The target was an ATPase from Collinsella, or possibly a single domain of that protein. The site in question spanned helices, strands and nearby loops, and the binder was a nanobody of 118 residues.

Target sequence: MGDLEIDFVAGRGGKPHYYQVALSVLDEATLRRELRPLELLGDAYPKTLLTLDRIGATDHNGIEQRSLVDWLLT

Starting nanobody: QVQLQESGGGLVQAGGSLRLSCAASGSLATISFTGWYRQAPGKEREFVAAIFSGGVTDYADSVKGRFTISRDNAKNTVYLQMNSLKPEDTAVYYCAVLFFRDIENAYWGQGTQVTVSS

Co-folded model of the target and the binder:
Amino acid sequence: MGDLEIDFVAGRGGKPHYYQVALSVLDEATLRRELRPLELLGDAYPKTLLTLDRIGATDHNGIEQRSLVDWLLT
Amino acid sequence: QVQLQESGGGLVQAGGSLRLSCAASGSLATISFTGWYRQAPGKEREFVAAIFSGGVTDYADSVKGRFTISRDNAKNTVYLQMNSLKPEDTAVYYCAVLFFRDIENAYWGQGTQVTVSS
Repeated sequence: MGDLEIDFVAGRGGKPHYYQVALSVLDEATLRRELRPLELLGDAYPKTLLTLDRIGATDHNGIEQRSLVDWLLT
Repeated sequence: QVQLQESGGGLVQAGGSLRLSCAASGSLATISFTGWYRQAPGKEREFVAAIFSGGVTDYADSVKGRFTISRDNAKNTVYLQMNSLKPEDTAVYYCAVLFFRDIENAYWGQGTQVTVSS
């Protein structure tokens, strides 16, 4: 984890929720780059990739991907 | 303490223009995202436009080409320039901001009414 950065960590009472924020991950190489920090955490705490892409919510092996603009509505 | 002040709404005839302002108390260097949303009577709140901390912008398809979001770093203010307004743009317009390191706590303004008459 030393060289990897998670954009945001949120949570309560020692139960983190990890977020990675990106402009777009429609490009496969970019997607893999943005997912890697979350994949390497190795724990079962929630992990979410937020992007400006306007596609429906999707999942990458337990890592949720959501539109940032829609996420703000919830 | 974060405060958002929206302004610039009003009554305008179809085809007209308005410029909305969202002034934040605090440094814009710490803001990750500023977005404009709108809610018409009887409808769900919907996305309009956003500007990301790096200057990248995004727009809903319904406003693309007519609306422009911009940021004035000197005034710590984000603007929404609305051109070629249509009656269907009538809504309460809200700004929302996310600060770096506080992503789960979005801050919303109180809203400004935009009314477009035909």

All structures and effects described here were predicted by a structural model, so they are plausible but have not been checked by experiment. Residues are numbered sequentially along each chain, not by an antibody scheme.

## Candidate 1: Ala106Met

Ala106Met, in the nanobody's third binding loop (CDR3), was predicted to diminish binding. Methionine offered a longer hydrophobic side chain, but neither this candidate nor the starting design could be placed reliably on the target, so contacts could not explain the loss. The starting design remained the current lead.

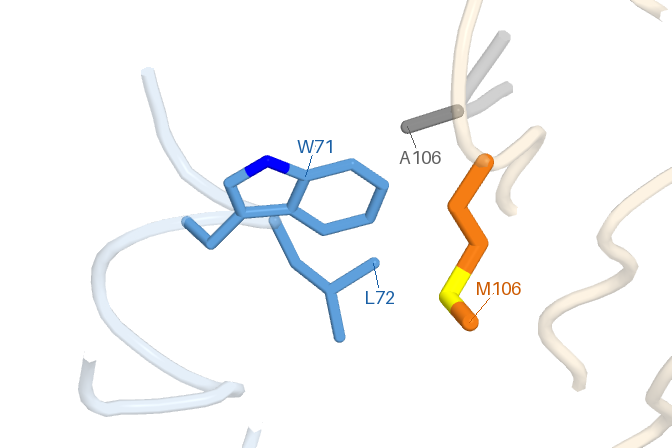
Ala106Met, with the old side chain in gray, the new one in orange, and target Trp71 and Leu72 in blue. Throughout, dashed lines are the polar contacts of just the one model drawn; a bond that most other predictions lack is treated as absent in the text.

## Candidate 2: Phe33Ile

With Phe33Ile in CDR1, the nanobody was predicted to bind far better. It now took up a credible position, with Ile33 lightly brushing target Leu52, Leu68, Val69 and Leu72. Such faint contacts suggested that the benefit came from removing a bulky ring while keeping the position hydrophobic. This candidate became the current lead.

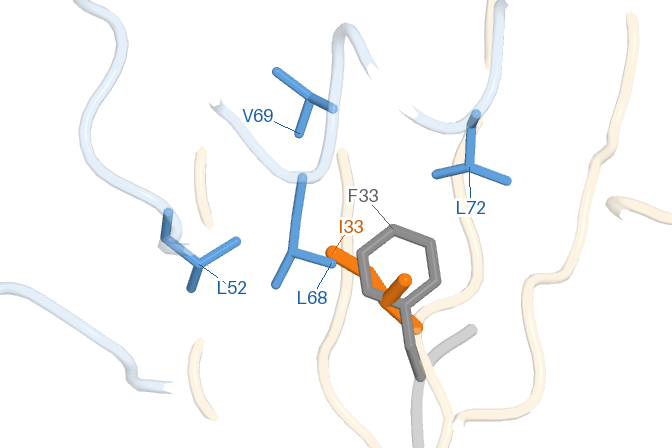
Phe33Ile beside target Leu52, Leu68, Val69 and Leu72.

## Candidate 3: Tyr59Leu and Glu104Asp

Pairing Tyr59Leu in CDR2 with Glu104Asp in CDR3 was predicted to destabilize the complex severely. Binder position 59 kept its backbone hydrogen bond to target Arg54. The binder's Glu104, however, had rested against target Ala10 and Tyr19 and hydrogen-bonded to that tyrosine, whereas the shorter aspartate lay against target Arg12 instead. Lost reach was a likely cause, though this pair alone could not establish it. Neither mutation was kept.

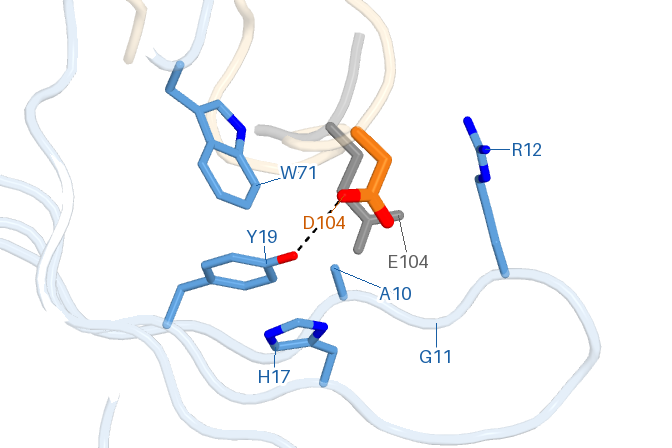
Glu104Asp with target residues including Ala10, Arg12 and Tyr19.

## Candidate 4: Asp58Arg and Ala96Leu

The candidate carrying Asp58Arg in CDR2 and Ala96Leu in CDR3 was predicted to bind far worse. In the current lead, Asp58 formed a salt bridge with target Arg54, and Ala96 grazed target Leu72. The variant had no dependable placement and was dropped. Facing one arginine with another may have caused repulsion, or the larger leucine may have crowded the interface.

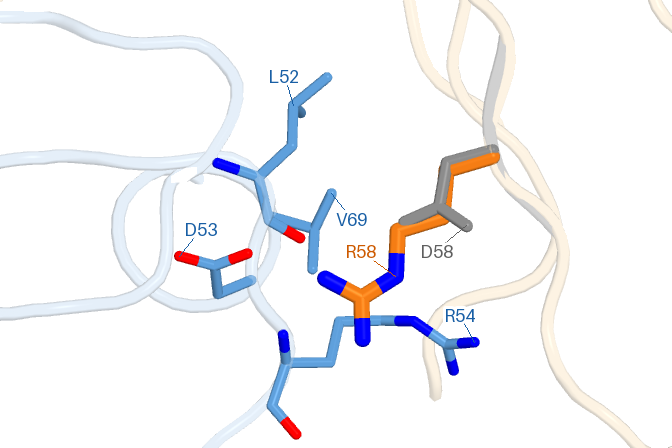
Asp58Arg, laid onto the earlier design's pose, near target Leu52, Asp53, Arg54 and Val69.

## Candidate 5: Tyr59Leu

On its own, Tyr59Leu was predicted to leave binding essentially unchanged. Both residues hydrogen-bonded to target Arg54 through the backbone, an interaction that needs no particular side chain. This pointed toward Glu104Asp as the main problem in candidate 3. The current lead kept Tyr59.

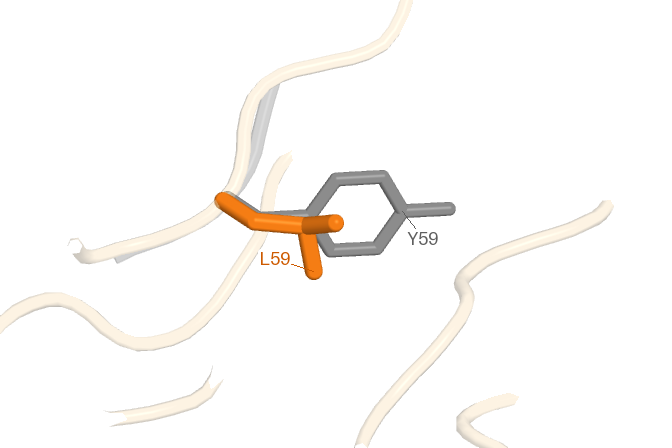
Tyr59Leu, with no target residue near enough to be drawn.

## Candidate 6: Asn105Gly

Asn105Gly in CDR3 was predicted to diminish binding sharply. The asparagine had made no persistent contact with the target, yet without it the nanobody lost its well-defined placement. Glycine allows a backbone much more freedom, so it may have loosened the loop that presented the neighboring side chains. Asn105 stayed.

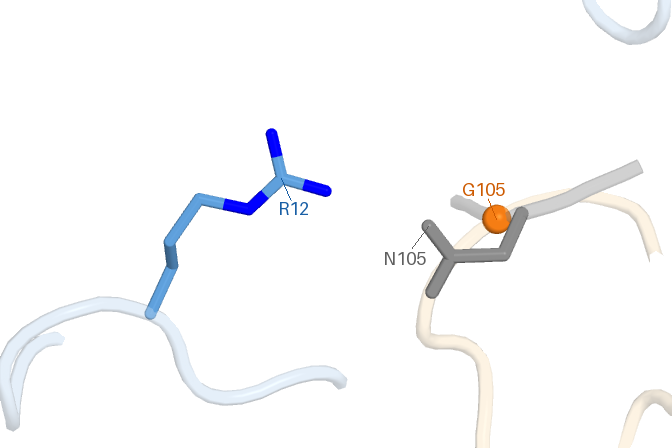
Asn105Gly near target Arg12.

## Candidate 7: Phe100Tyr

Adding a hydroxyl through Phe100Tyr, also in CDR3, was predicted to destabilize the complex. Phenylalanine had nestled against target Phe8, Val21 and Leu68, while tyrosine held on to Val21 alone. A polar group is costly to bury among hydrophobic residues and may have displaced the ring. The mutation was set aside.

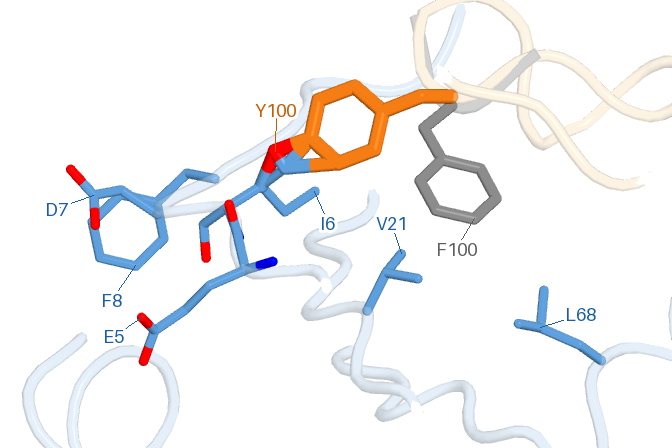
Phe100Tyr among target residues including Ile6, Phe8, Val21 and Leu68.

## Candidate 8: Phe52Met and Ala106Pro

Together, Phe52Met in CDR2 and Ala106Pro in CDR3 were predicted to boost binding. Where the binder's Phe52 had met target Leu23, the more flexible methionine reached target Leu52 as well. Proline retained alanine's contact with target Leu72 and may have stiffened CDR3. Elsewhere, binder Ile33 settled more firmly against target Leu68. The credit could not be divided between the two mutations, and both entered the current lead.

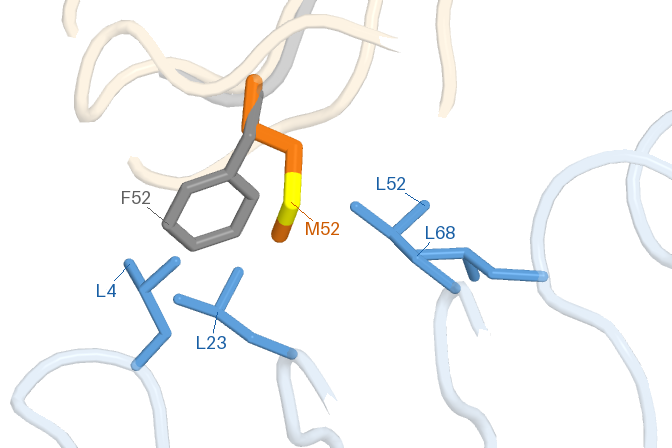
Phe52Met with target Leu4, Leu23, Leu52 and Leu68.

## Candidate 9: Phe100Leu

With Phe100Leu, the nanobody was predicted to bind worse. The ring in the current lead pressed against target Ile6, Phe8, Val21 and Leu68, but leucine only skimmed target Leu4, Ile6 and Val21. Taken with the tyrosine result, this suggested that the patch needed a side chain both large and nonpolar. Phe100 was retained.

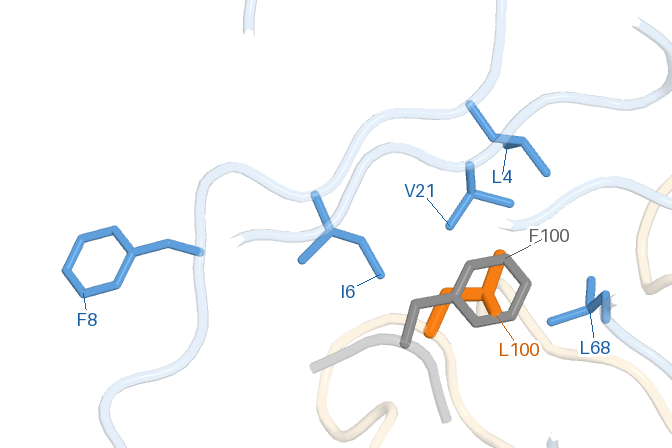
Phe100Leu among target Leu4, Ile6, Phe8, Val21 and Leu68.

## Candidate 10: Ile31Asn

Ile31Asn in CDR1 was predicted to stabilize the complex. Isoleucine had made only glancing contact with target Ile6, and asparagine made no lasting contact at all, but binder Met52 now also reached target Leu68. The benefit was probably indirect: a polar residue may have suited the edge of the interface and let nearby loops settle. Asn31 was carried into the current lead.

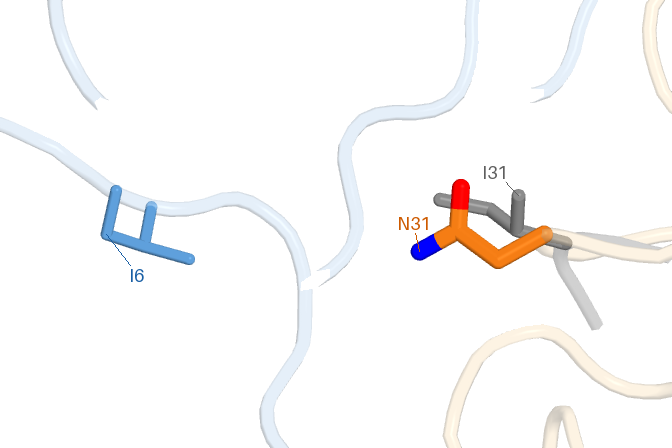
Ile31Asn near target Ile6.

## Candidate 11: Leu98Lys and Pro106Trp

Two CDR3 mutations, Leu98Lys and Pro106Trp, were predicted to diminish binding greatly. Both original residues had leaned on target Leu72, and the variant could no longer be positioned with confidence. Burying a lysine charge there would be unfavorable, and tryptophan may have been too bulky. Either could have been responsible, and both were discarded.

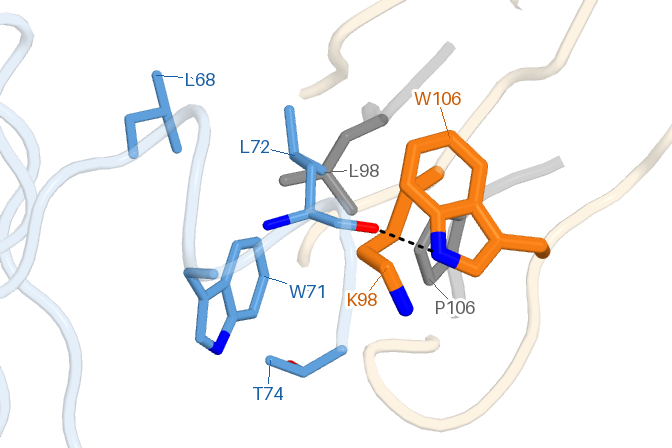
Leu98Lys and Pro106Trp with target Leu68, Trp71, Leu72 and Thr74.

## Candidate 12: Leu98Val and Pro106His

At the same positions, Leu98Val and Pro106His were predicted to destabilize the complex. Both new residues kept contact with target Leu72 and added Trp71. The histidine also met target Thr74 and hydrogen-bonded to Trp71 and to the backbones of Trp71 and Leu72. Meanwhile, binder Ile103 gained packing against target Trp71, and binder Met52 lost target Leu68.

That loss, or the loss of proline's rigidity, may have outweighed the new interactions, but the contacts gave no clear answer. The current lead stood.

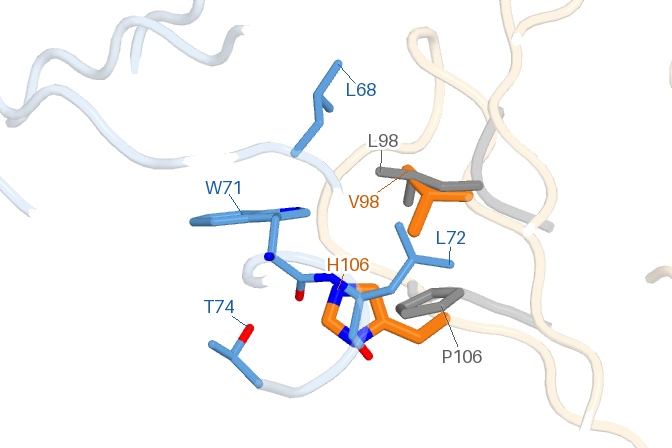
Leu98Val and Pro106His with target Leu68, Trp71, Leu72 and Thr74.

## Candidate 13: Glu104Asp

Tried alone, Glu104Asp was predicted to diminish binding. Aspartate preserved the salt bridge that glutamate now made with target Arg12, but gave up the packing against target Ala10 and Tyr19 and the hydrogen bond to Tyr19. New contact between binder Ile103 and target Trp71 did not compensate. Glutamate's extra methylene evidently mattered even with the charge unchanged, and Glu104 stayed.

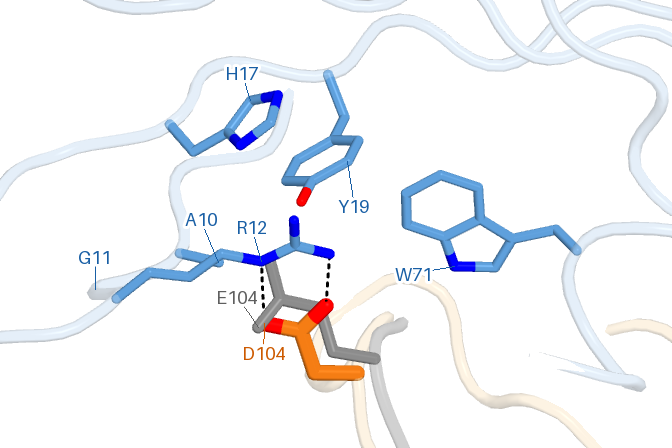
Glu104Asp near target residues including Ala10, Arg12, Tyr19 and Trp71.

## Candidate 14: Ile33Val

The Ile33Val candidate was predicted to bind worse. Both side chains sat against target Leu68, so the contacts did not account for the difference. Valine may have filled the space less completely, which would put isoleucine at a useful size between valine and phenylalanine. The current lead kept Ile33.

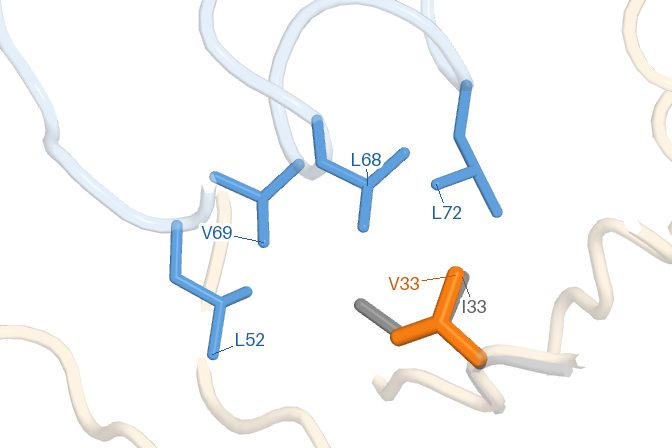
Ile33Val beside target Leu52, Leu68, Val69 and Leu72.

## Candidate 15: Met52Phe and Leu98Val

Combining the reversion Met52Phe with Leu98Val was predicted to destabilize the complex. Methionine had spanned target Leu23, Leu52 and Leu68, whereas phenylalanine reached only Leu23. Valine maintained the contact with target Leu72, and binder Ile103 gained one with target Trp71. The narrower reach of phenylalanine was a plausible cause, but Leu98Val had also appeared in candidate 12 and could have contributed. Neither was adopted.

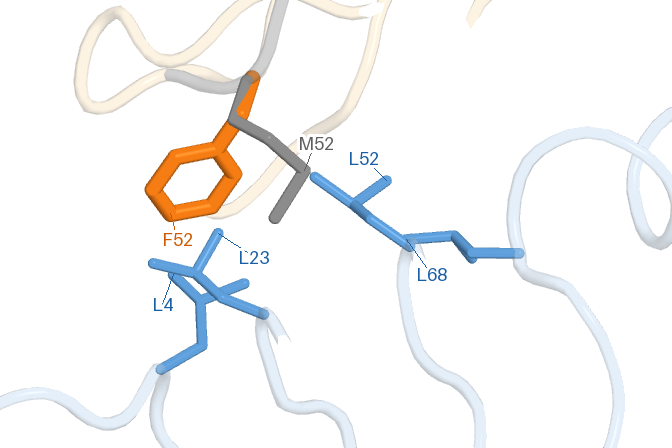
Met52Phe with target Leu4, Leu23, Leu52 and Leu68.

## Candidate 16: Arg101Lys

Arg101Lys in CDR3 was predicted to make no real difference to binding. The swap preserved the positive charge, and lysine, like arginine, only brushed target Phe8. The current lead was unchanged.

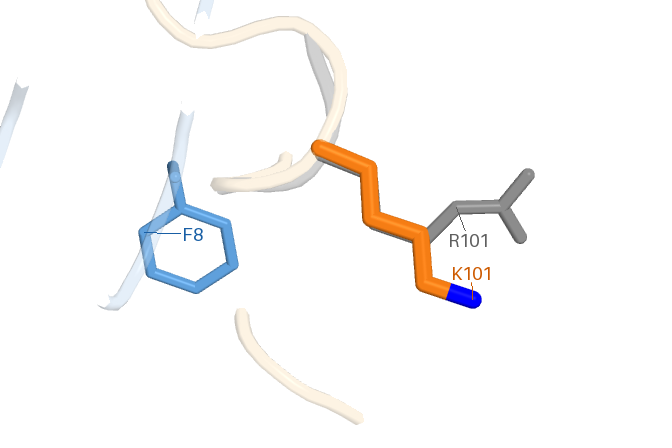
Arg101Lys near target Phe8.

## Candidate 17: Arg101Gln

With Arg101Gln, the nanobody was predicted to bind about as well as before. Glutamine lay more closely against target Phe8 than arginine had, with no net benefit. A positive charge therefore seemed dispensable here, although Arg101 was left in place.

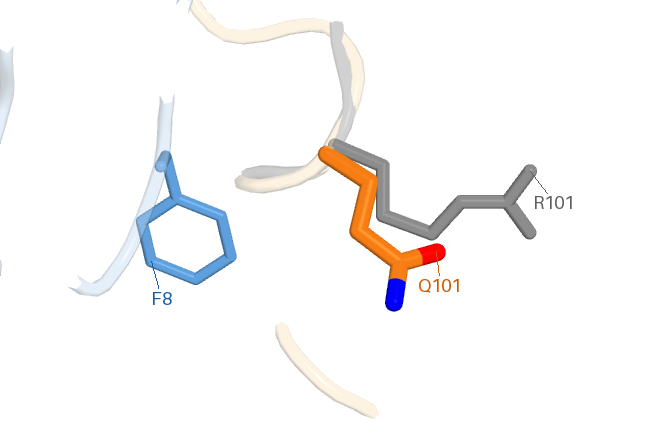
Arg101Gln near target Phe8.

## What this target wants from a binder

The best design was candidate 10, carrying Ile31Asn, Phe33Ile, Phe52Met and Ala106Pro. It was predicted to bind far better than the starting nanobody, with moderate confidence in the modelled interface.

Final nanobody: QVQLQESGGGLVQAGGSLRLSCAASGSLATNSITGWYRQAPGKEREFVAAIMSGGVTDYADSVKGRFTISRDNAKNTVYLQMNSLKPEDTAVYYCAVLFFRDIENPYWGQGTQVTVSS

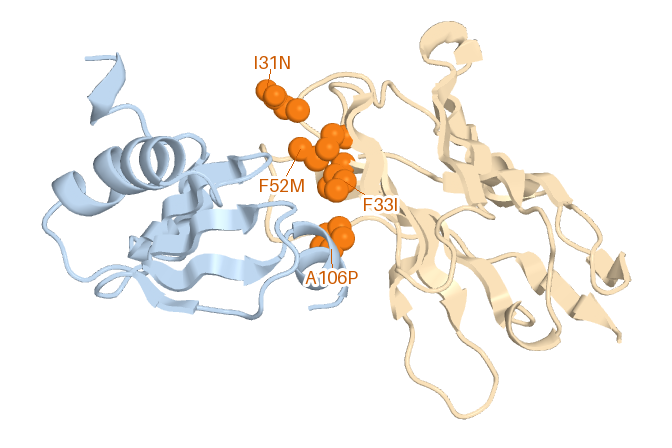
The final complex, with the target in pale blue, the binder in pale orange and the side chains that differ from the start as orange spheres.

The predictions favored closely fitted hydrophobic side chains around target Leu68. On the binder, that meant a medium-sized isoleucine at 33, a nonpolar aromatic ring at 100 and probably a flexible methionine at 52. Binder Leu98 and Pro106 covered target Leu72, although their support, like that for Met52, came from paired mutations. The nanobody's framework, never varied, extended this surface, with Tyr37, Arg45, Phe47 and Trp108 together covering target Val69, Leu72 and Leu73. Also untested were binder Val56, against target Leu23, and binder Ile103, against target Tyr19 and Leu50.

Among polar contacts, the predictions favored acidic residues facing the target's arginines: Asp58 opposite Arg54, and a glutamate at 104, long enough to engage both Arg12 and Tyr19. They also preferred asparagine to isoleucine at binder position 31, while positions 59 and 101 tolerated the substitutions tried.

The changes to avoid, by these predictions, were a larger or smaller residue at binder position 33, a hydroxyl or a smaller side chain at 100, a shorter acid at 104 and glycine at 105. Positive charges at 58 and 98 were also suspect, though neither was tried alone. Overall, predicted binding appeared to depend more on fit and loop shape than on simply adding contacts.